Designing a minibinder for a bacterial ArsR-type helix-turn-helix protein

The target, a bacterial HTH arsR-type domain-containing protein: MNREEIHRIHEIDEAKLSDLAELFKMFGDTTRVKILYDLFSGEKSVSEITEDLDMNQSAISHQLKILKTAKLIRSRREGKAMIYSLADDHVKTIILMGKEHIEE

The starting binder, 90 residues long: SLLRKAIAAIVDFQEQNPDMSEEEKDAYSDIGYELVQAMEAQGGPPSANKKADRLAVLLNILFDPDVEDPEDLEELREEIMEILEELDQQ

The predicted pose of the binder on its target:
Amino acid sequence: MNREEIHRIHEIDEAKLSDLAELFKMFGDTTRVKILYDLFSGEKSVSEITEDLDMNQSAISHQLKILKTAKLIRSRREGKAMIYSLADDHVKTIILMGKEHIEE
Amino acid sequence: SLLRKAIAAIVDFQEQNPDMSEEEKDAYSDIGYELVQAMEAQGGPPSANKKADRLAVLLNILFDPDVEDPEDLEELREEIMEILEELDQQ
């Protein structure tokens, strides 16, 4: 690599760094990480997540709204219930890499 | 109570404004959550707190940008109003 290419590699898009920091803030909450981890096994309703985590439905529903707005989960209607799942495999990978790091 | 009247008012507002923006829907979902938290803070029997938890779930769905079917929205509004009536009877 020449000097100009090295300088371009070290130039970091400030907007992209800000977006990355905001993404990691989503993982900086124990309840949100628990919800995401609970969804590793597949899609679940609010009632199923509530039962798995032993928390009240209003608290879980609120965190699900936050996670959906951040595009870390997605949802679909099934009758009168909302069914949630991880948005993609990257979400799972991020959590597992973090878990691996803290277990070293 | 005043908190239940406030919830009924935001449900009525949703009915009159089904095309509100995603930003407005997000704000009303937050308001709904805060009203339910205030209801639970007043204390009450476990059965009333379970109904309040259900209200929070329903309000979150009512103001979800992905929920646009008028029949689904009407069913959500009806269930919310039924729960509010049940809370009023005690």

The site on the target combines a helical stretch carrying Q57, S58, S61, H62, K65 and K68 with a neighboring strand and loop region carrying S75, R77, K80 and M82. The binder meets it with helices 2, 3 and 4 and the loop between the last two. All structures and binding effects here are computational predictions, with no experimental measurement behind them. Each mutant is compared with its parent, the best design up to that point.

What does D30W+E79A do to the starting binder? The modelled interface deteriorates. In helix 2, D30 forms a salt bridge with target K65; tryptophan instead rests against target H62 and I66, and binder D26 loses its backbone hydrogen bond to K65. Position 79 in helix 4 only grazes target K80 either way. The added packing probably fails to repay the lost polar contacts.

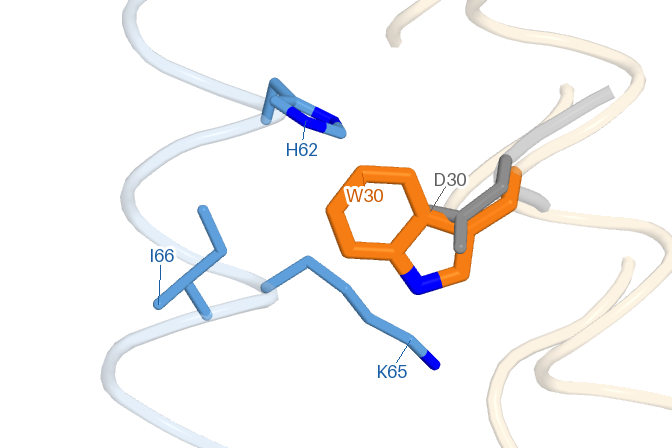
D30W near target H62, K65 and I66, with the old side chain gray, the new one orange and target residues blue. In every panel, a dashed line is a polar contact in that particular model; some don't hold up in repeat predictions, and the text doesn't count them.

How does E40M+I61E fare? It scores above the start and becomes the parent. In helix 3, glutamate keeps the isoleucine's packing against target M82 and adds a salt bridge to target R77, a plausible source of the gain. Position 40 in helix 2 remains marginal to target S58, while binder D53 gains backbone hydrogen bonds to target Q57 and S58.

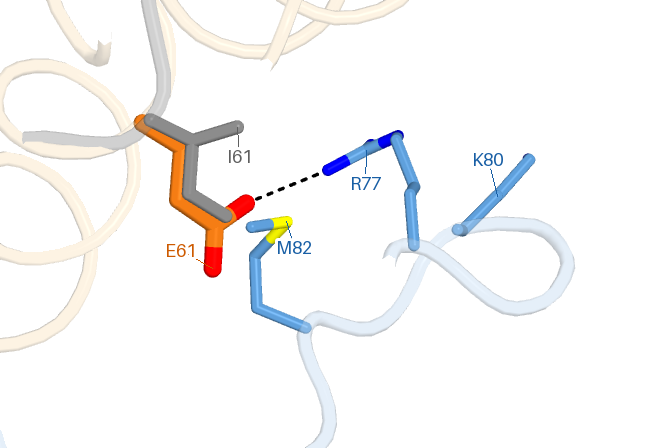
I61E with target R77, K80 and M82.

What comes of R54L+D66Q? This mutant ranks far lower. The loop residue D66 pairs with target K68, whereas glutamine offers neutral hydrogen bonds to K68 and target S75, suggesting that the charge matters. In helix 3, leucine also gives up R54's faint contact with target Q57.

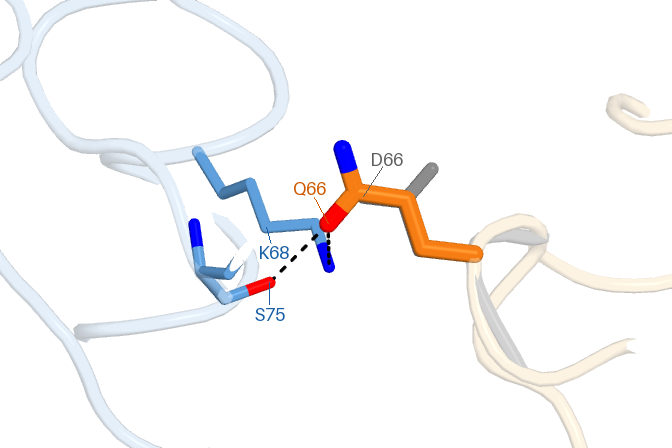
D66Q beside target K68 and S75.

And D53N+V67I? It scores below the parent. In helix 3, asparagine retains the hydrogen bonds to target Q57 and S58 but loses packing on target N56 and S58. In the loop, isoleucine keeps valine's contact with target M82 but not with R77, which binder L76 also leaves. Even conservative mutations seem to loosen the fit.

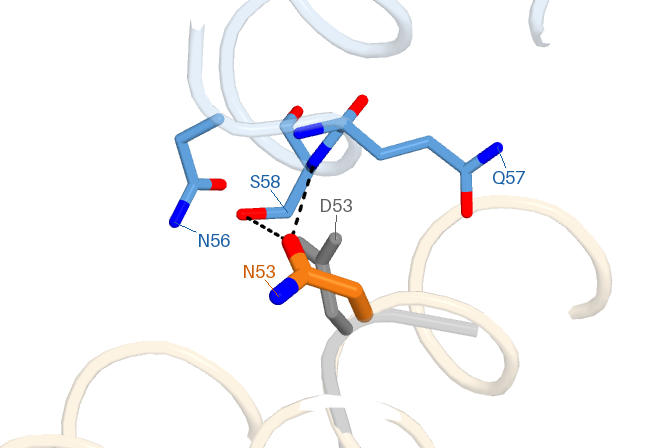
D53N with target N56, Q57 and S58.

Where does R54E+L76N rank? Lower than the parent. L76 in helix 4 lies against target R77, but the polar asparagine makes no lasting contact, and E54 drops the light touch on target Q57. Binder E61 loses its salt bridge too, so the leucine may help position R77.

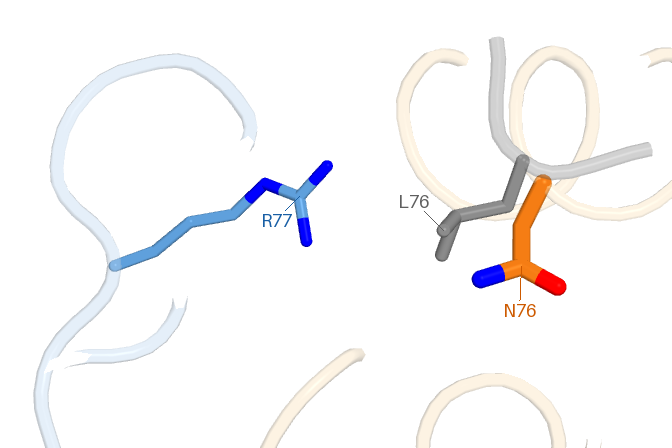
L76N next to target R77.

What happens with D30K+V67I? The modelled interface deteriorates sharply. Lysine replaces the salt bridge to target K65 with no stable contact, and binder D26 and S29 each lose a contact with K65. I67 again lets go of target R77. The drop exceeds that of the earlier V67I mutant, which points toward the charge reversal without isolating it.

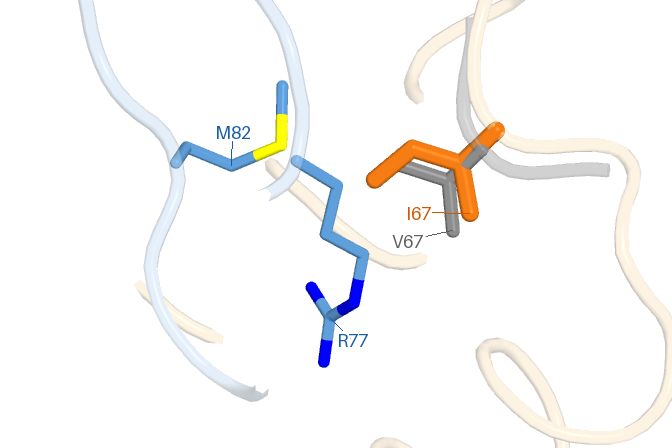
V67I with target R77 and M82.

How does Y33L+Q37A compare? It scores far below the parent. In helix 2, the Y33 ring spans target S58 and H62, while leucine only just reaches H62. Alanine removes Q37's slight contact with S58. Shrinking both side chains probably leaves this face of the target helix poorly covered.

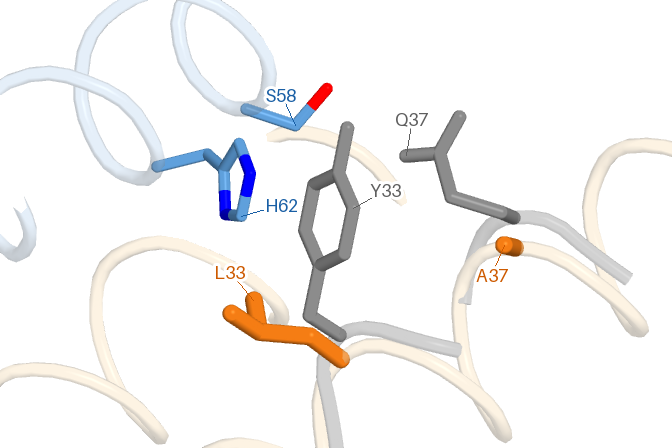
Y33L and Q37A opposite target S58 and H62.

What about E75Y+L76F in helix 4? The pair ranks lower. Tyrosine settles against target K80, which glutamate hardly reaches, and phenylalanine keeps the packing on target R77. However, binder E61 loses its salt bridge to R77, which may outweigh the added contact.

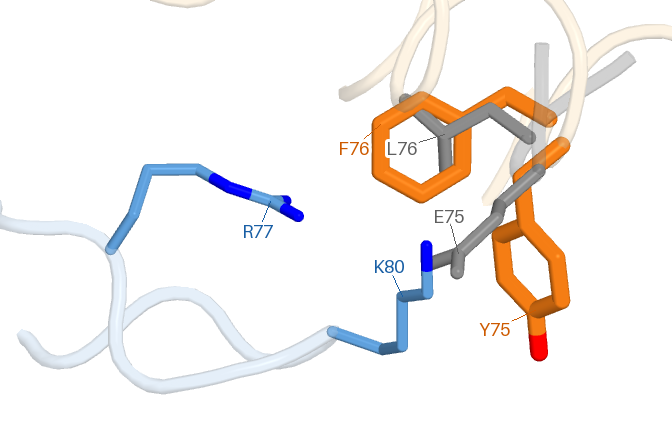
E75Y and L76F with target R77 and K80.

What follows from V57Y+V67R? The mutant ranks far lower, and the model cannot place it on the target with confidence. In the parent, V57 in helix 3 fits against target V46 and Q57, and V67 against target R77 and M82. Crowding or repulsion from R77 is conceivable, but no reliable contacts exist to settle the cause.

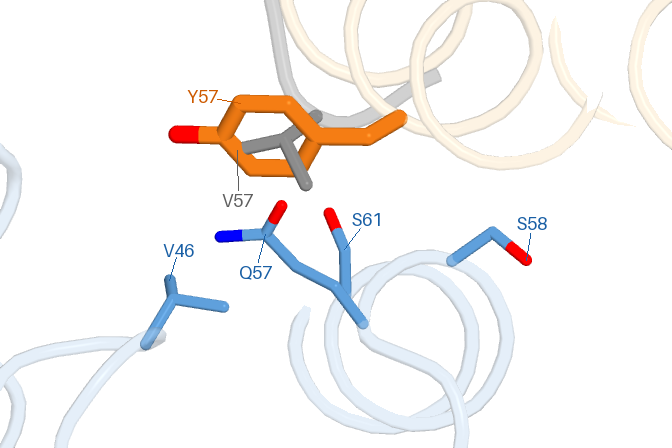
V57Y with target V46, Q57, S58 and S61.

How does the model judge E61D+D66R? It scores far below the parent. Aspartate, one carbon shorter than glutamate, loses the salt bridge to target R77 and only brushes R77, M82 and Y84. R66 abandons target K68 and scarcely meets target S75, and binder L76 comes off R77. Two lost charge pairs are the likely cost.

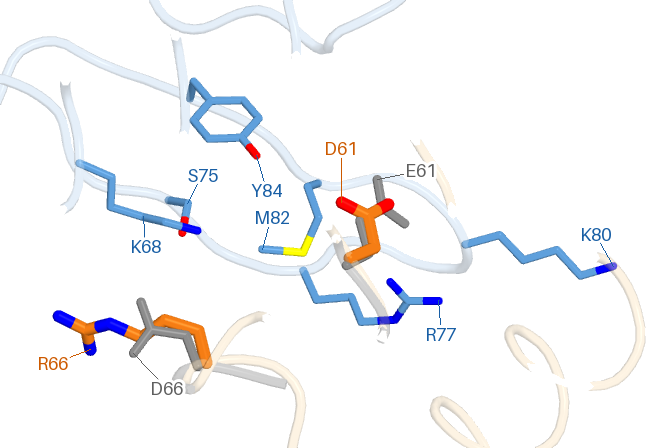
E61D and D66R among target K68, S75, R77, K80, M82 and Y84.

What is the effect of S29D+E75R? The modelled interface deteriorates greatly. In helix 2, D29 keeps serine's packing on target K65 and adds a salt bridge. But position 75, formerly at the edge of target K80, now brings a positive charge close to target R77, and binder L76 loses its contact there. Repulsion may overwhelm the new pairing.

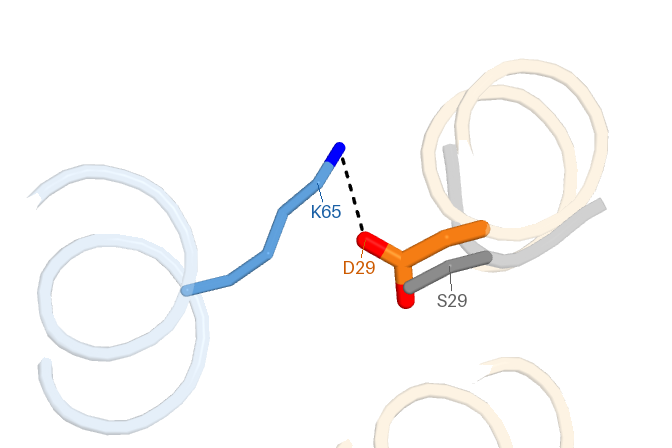
S29D beside target K65.

Where does M39L+E75W land? It ranks higher and is carried forward. Tryptophan lays its broad ring against target K80, while position 39 in helix 2 has no steady target contact before or after. Binder D72 gains a salt bridge to K80 and D66 a hydrogen bond to target S75, which seem to outweigh lost packing on target K68 and R77. Unlike in the Y75 mutant, the E61 salt bridge survives.

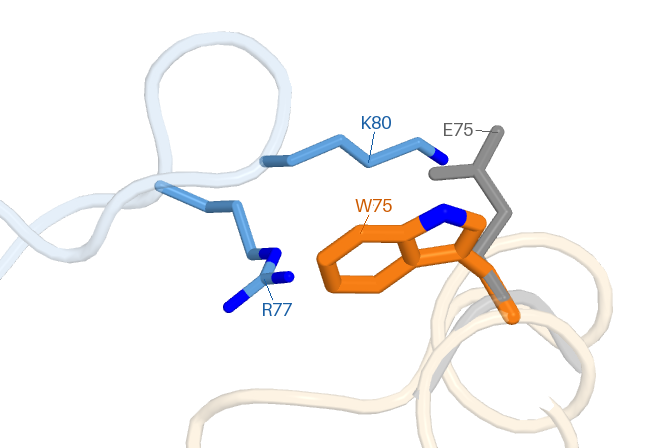
E75W with target R77 and K80.

What does D26E+L76E bring? A score far below the new parent's. D26 in helix 2 holds target K65 through a salt bridge, packing and a backbone hydrogen bond; the longer glutamate merely skims K65 and target T69. E76 turns a faint contact with target R77 into a salt bridge, but binder E61 and D72 lose theirs. Despite small gains elsewhere, the new acid appears to displace existing partners.

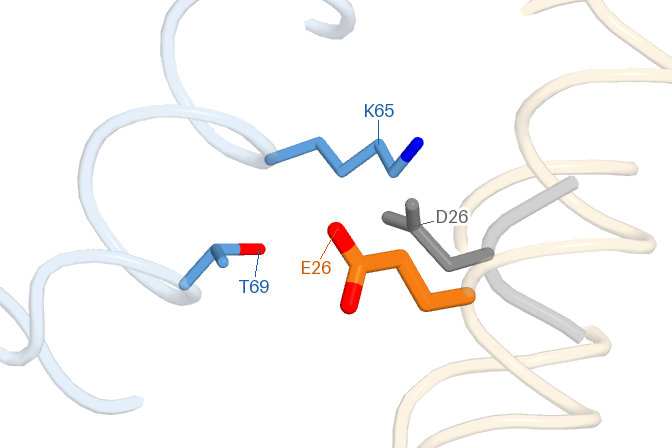
D26E near target K65 and T69.

How does E61F+W75E do? The modelled interface deteriorates. Phenylalanine packs against target V46 and M82 but cannot form a salt bridge with R77. Restoring glutamate at 75 forfeits the packing on target K80, and the bonds from binder D72 to K80 and D66 to target S75 disappear. Greater hydrophobic contact at 61 apparently does not cover these losses.

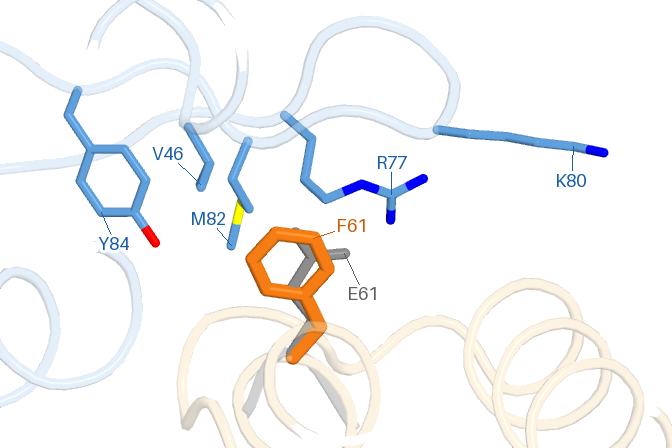
E61F with target V46, R77, K80, M82 and Y84.

What changes with A56Y+L73I? The modelled interface improves, making this the parent. In helix 3, alanine reaches only target S58, whereas tyrosine extends across target S58, S61 and H62. Binder D30 gains a hydrogen bond to H62, and N60 one to the backbone of S61. Position 73 in helix 4 makes no steady target contact either way, so tyrosine is the likelier contributor, though it is not tested alone.

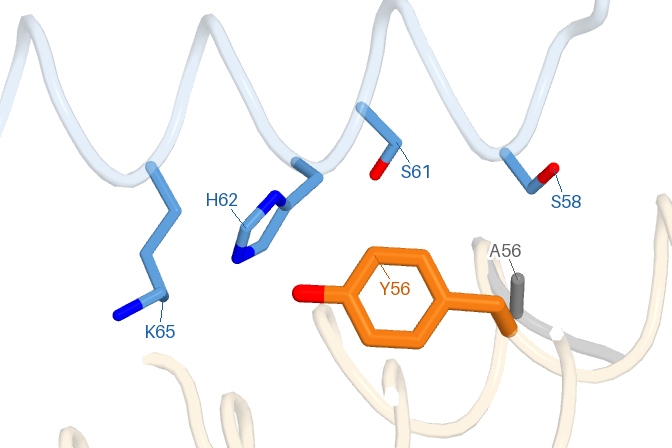
A56Y with target S58, S61, H62 and K65.

And D53K+Y56D? This mutant ranks far lower. Lysine touches target N56 and S58 but loses all of D53's hydrogen bonds, presumably because it cannot accept them. D56 hydrogen-bonds to S58 yet leaves target S61 and H62 uncovered. Binder D26, D30 and Y33 each lose a contact as well.

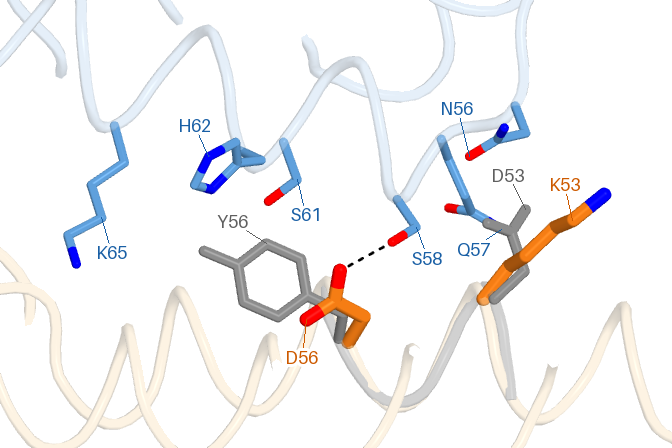
D53K and Y56D with target N56, Q57, S58, S61, H62 and K65.

What results from Y33M+D72A? It scores far below the parent. Methionine lies against target K65, leaving the tyrosine's place on S58 and H62. In helix 4, alanine touches target R77 but loses D72's salt bridges to R77 and K80. Nearby contacts reshuffle, and either mutation could account for the fall.

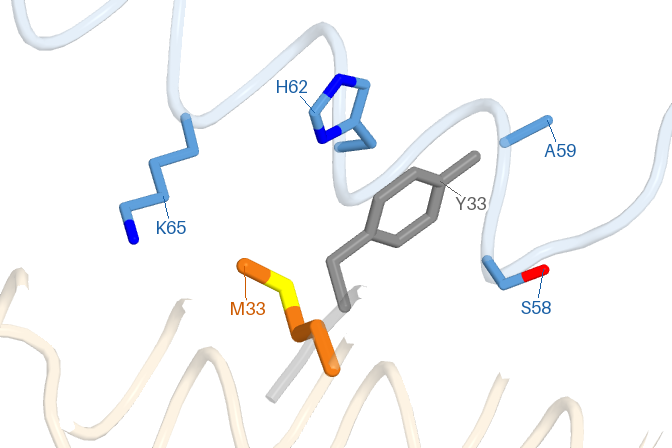
Y33M near target S58, A59, H62 and K65.

How does D64S+D72W turn out? The modelled interface deteriorates heavily. In the loop, serine reduces a salt bridge with target K68 to a hydrogen bond. Tryptophan exchanges both D72 salt bridges for packing on target R77 and K80. Binder D69 picks up R77, but E61 and V67 lose it. Neutral contacts seem poor substitutes for these acids.

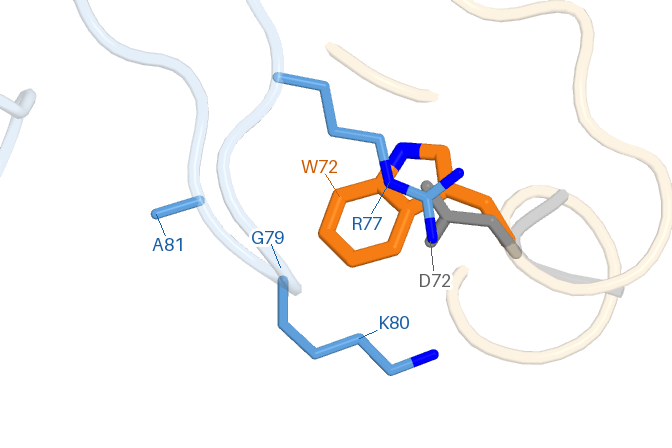
D72W with target R77, G79, K80 and A81.

The best design overall carries M39L+E40M+A56Y+I61E+L73I+E75W. It ranks far higher than the start, and its interface is predicted with confidence.

Its sequence: SLLRKAIAAIVDFQEQNPDMSEEEKDAYSDIGYELVQALMAQGGPPSANKKADRLYVLLNELFDPDVEDPEDIEWLREEIMEILEELDQQ

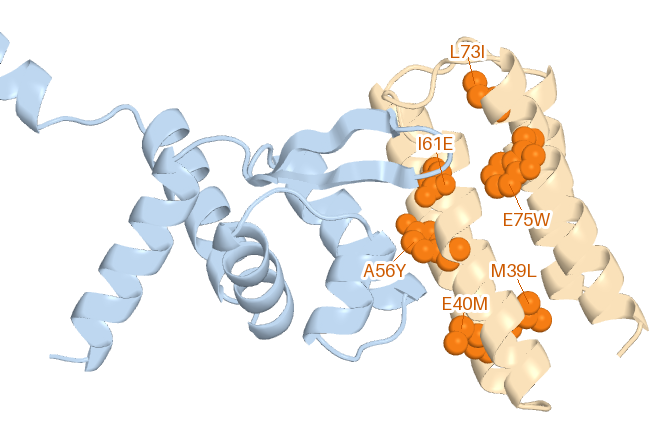
The final complex, with the target pale blue, the binder pale orange and side chains that differ from the start as orange spheres.

What does this target want from a binder? Since every mutation came paired, the lessons for single positions are inferences. The predictions favor well-placed acids facing the target's basic residues: binder D26 and D30 at K65, D64 and D66 at K68, E61 at R77, and D72 between R77 and K80. Length appears to count, with aspartate preferred at 26 and glutamate at 61.

They also favor aromatic cover, from binder Y33 and Y56 over target S58 and H62 and from binder W75 on target K80. Binder D53 and N60 supply hydrogen bonds along the target helix, while compact valines at 57 and 67 fit against target Q57 and against R77 and M82, respectively. The predictions argue against neutralizing or reversing the key acids, shrinking the tyrosines, enlarging the valines, placing positive charge near target R77, or gaining a contact at the expense of an established salt bridge.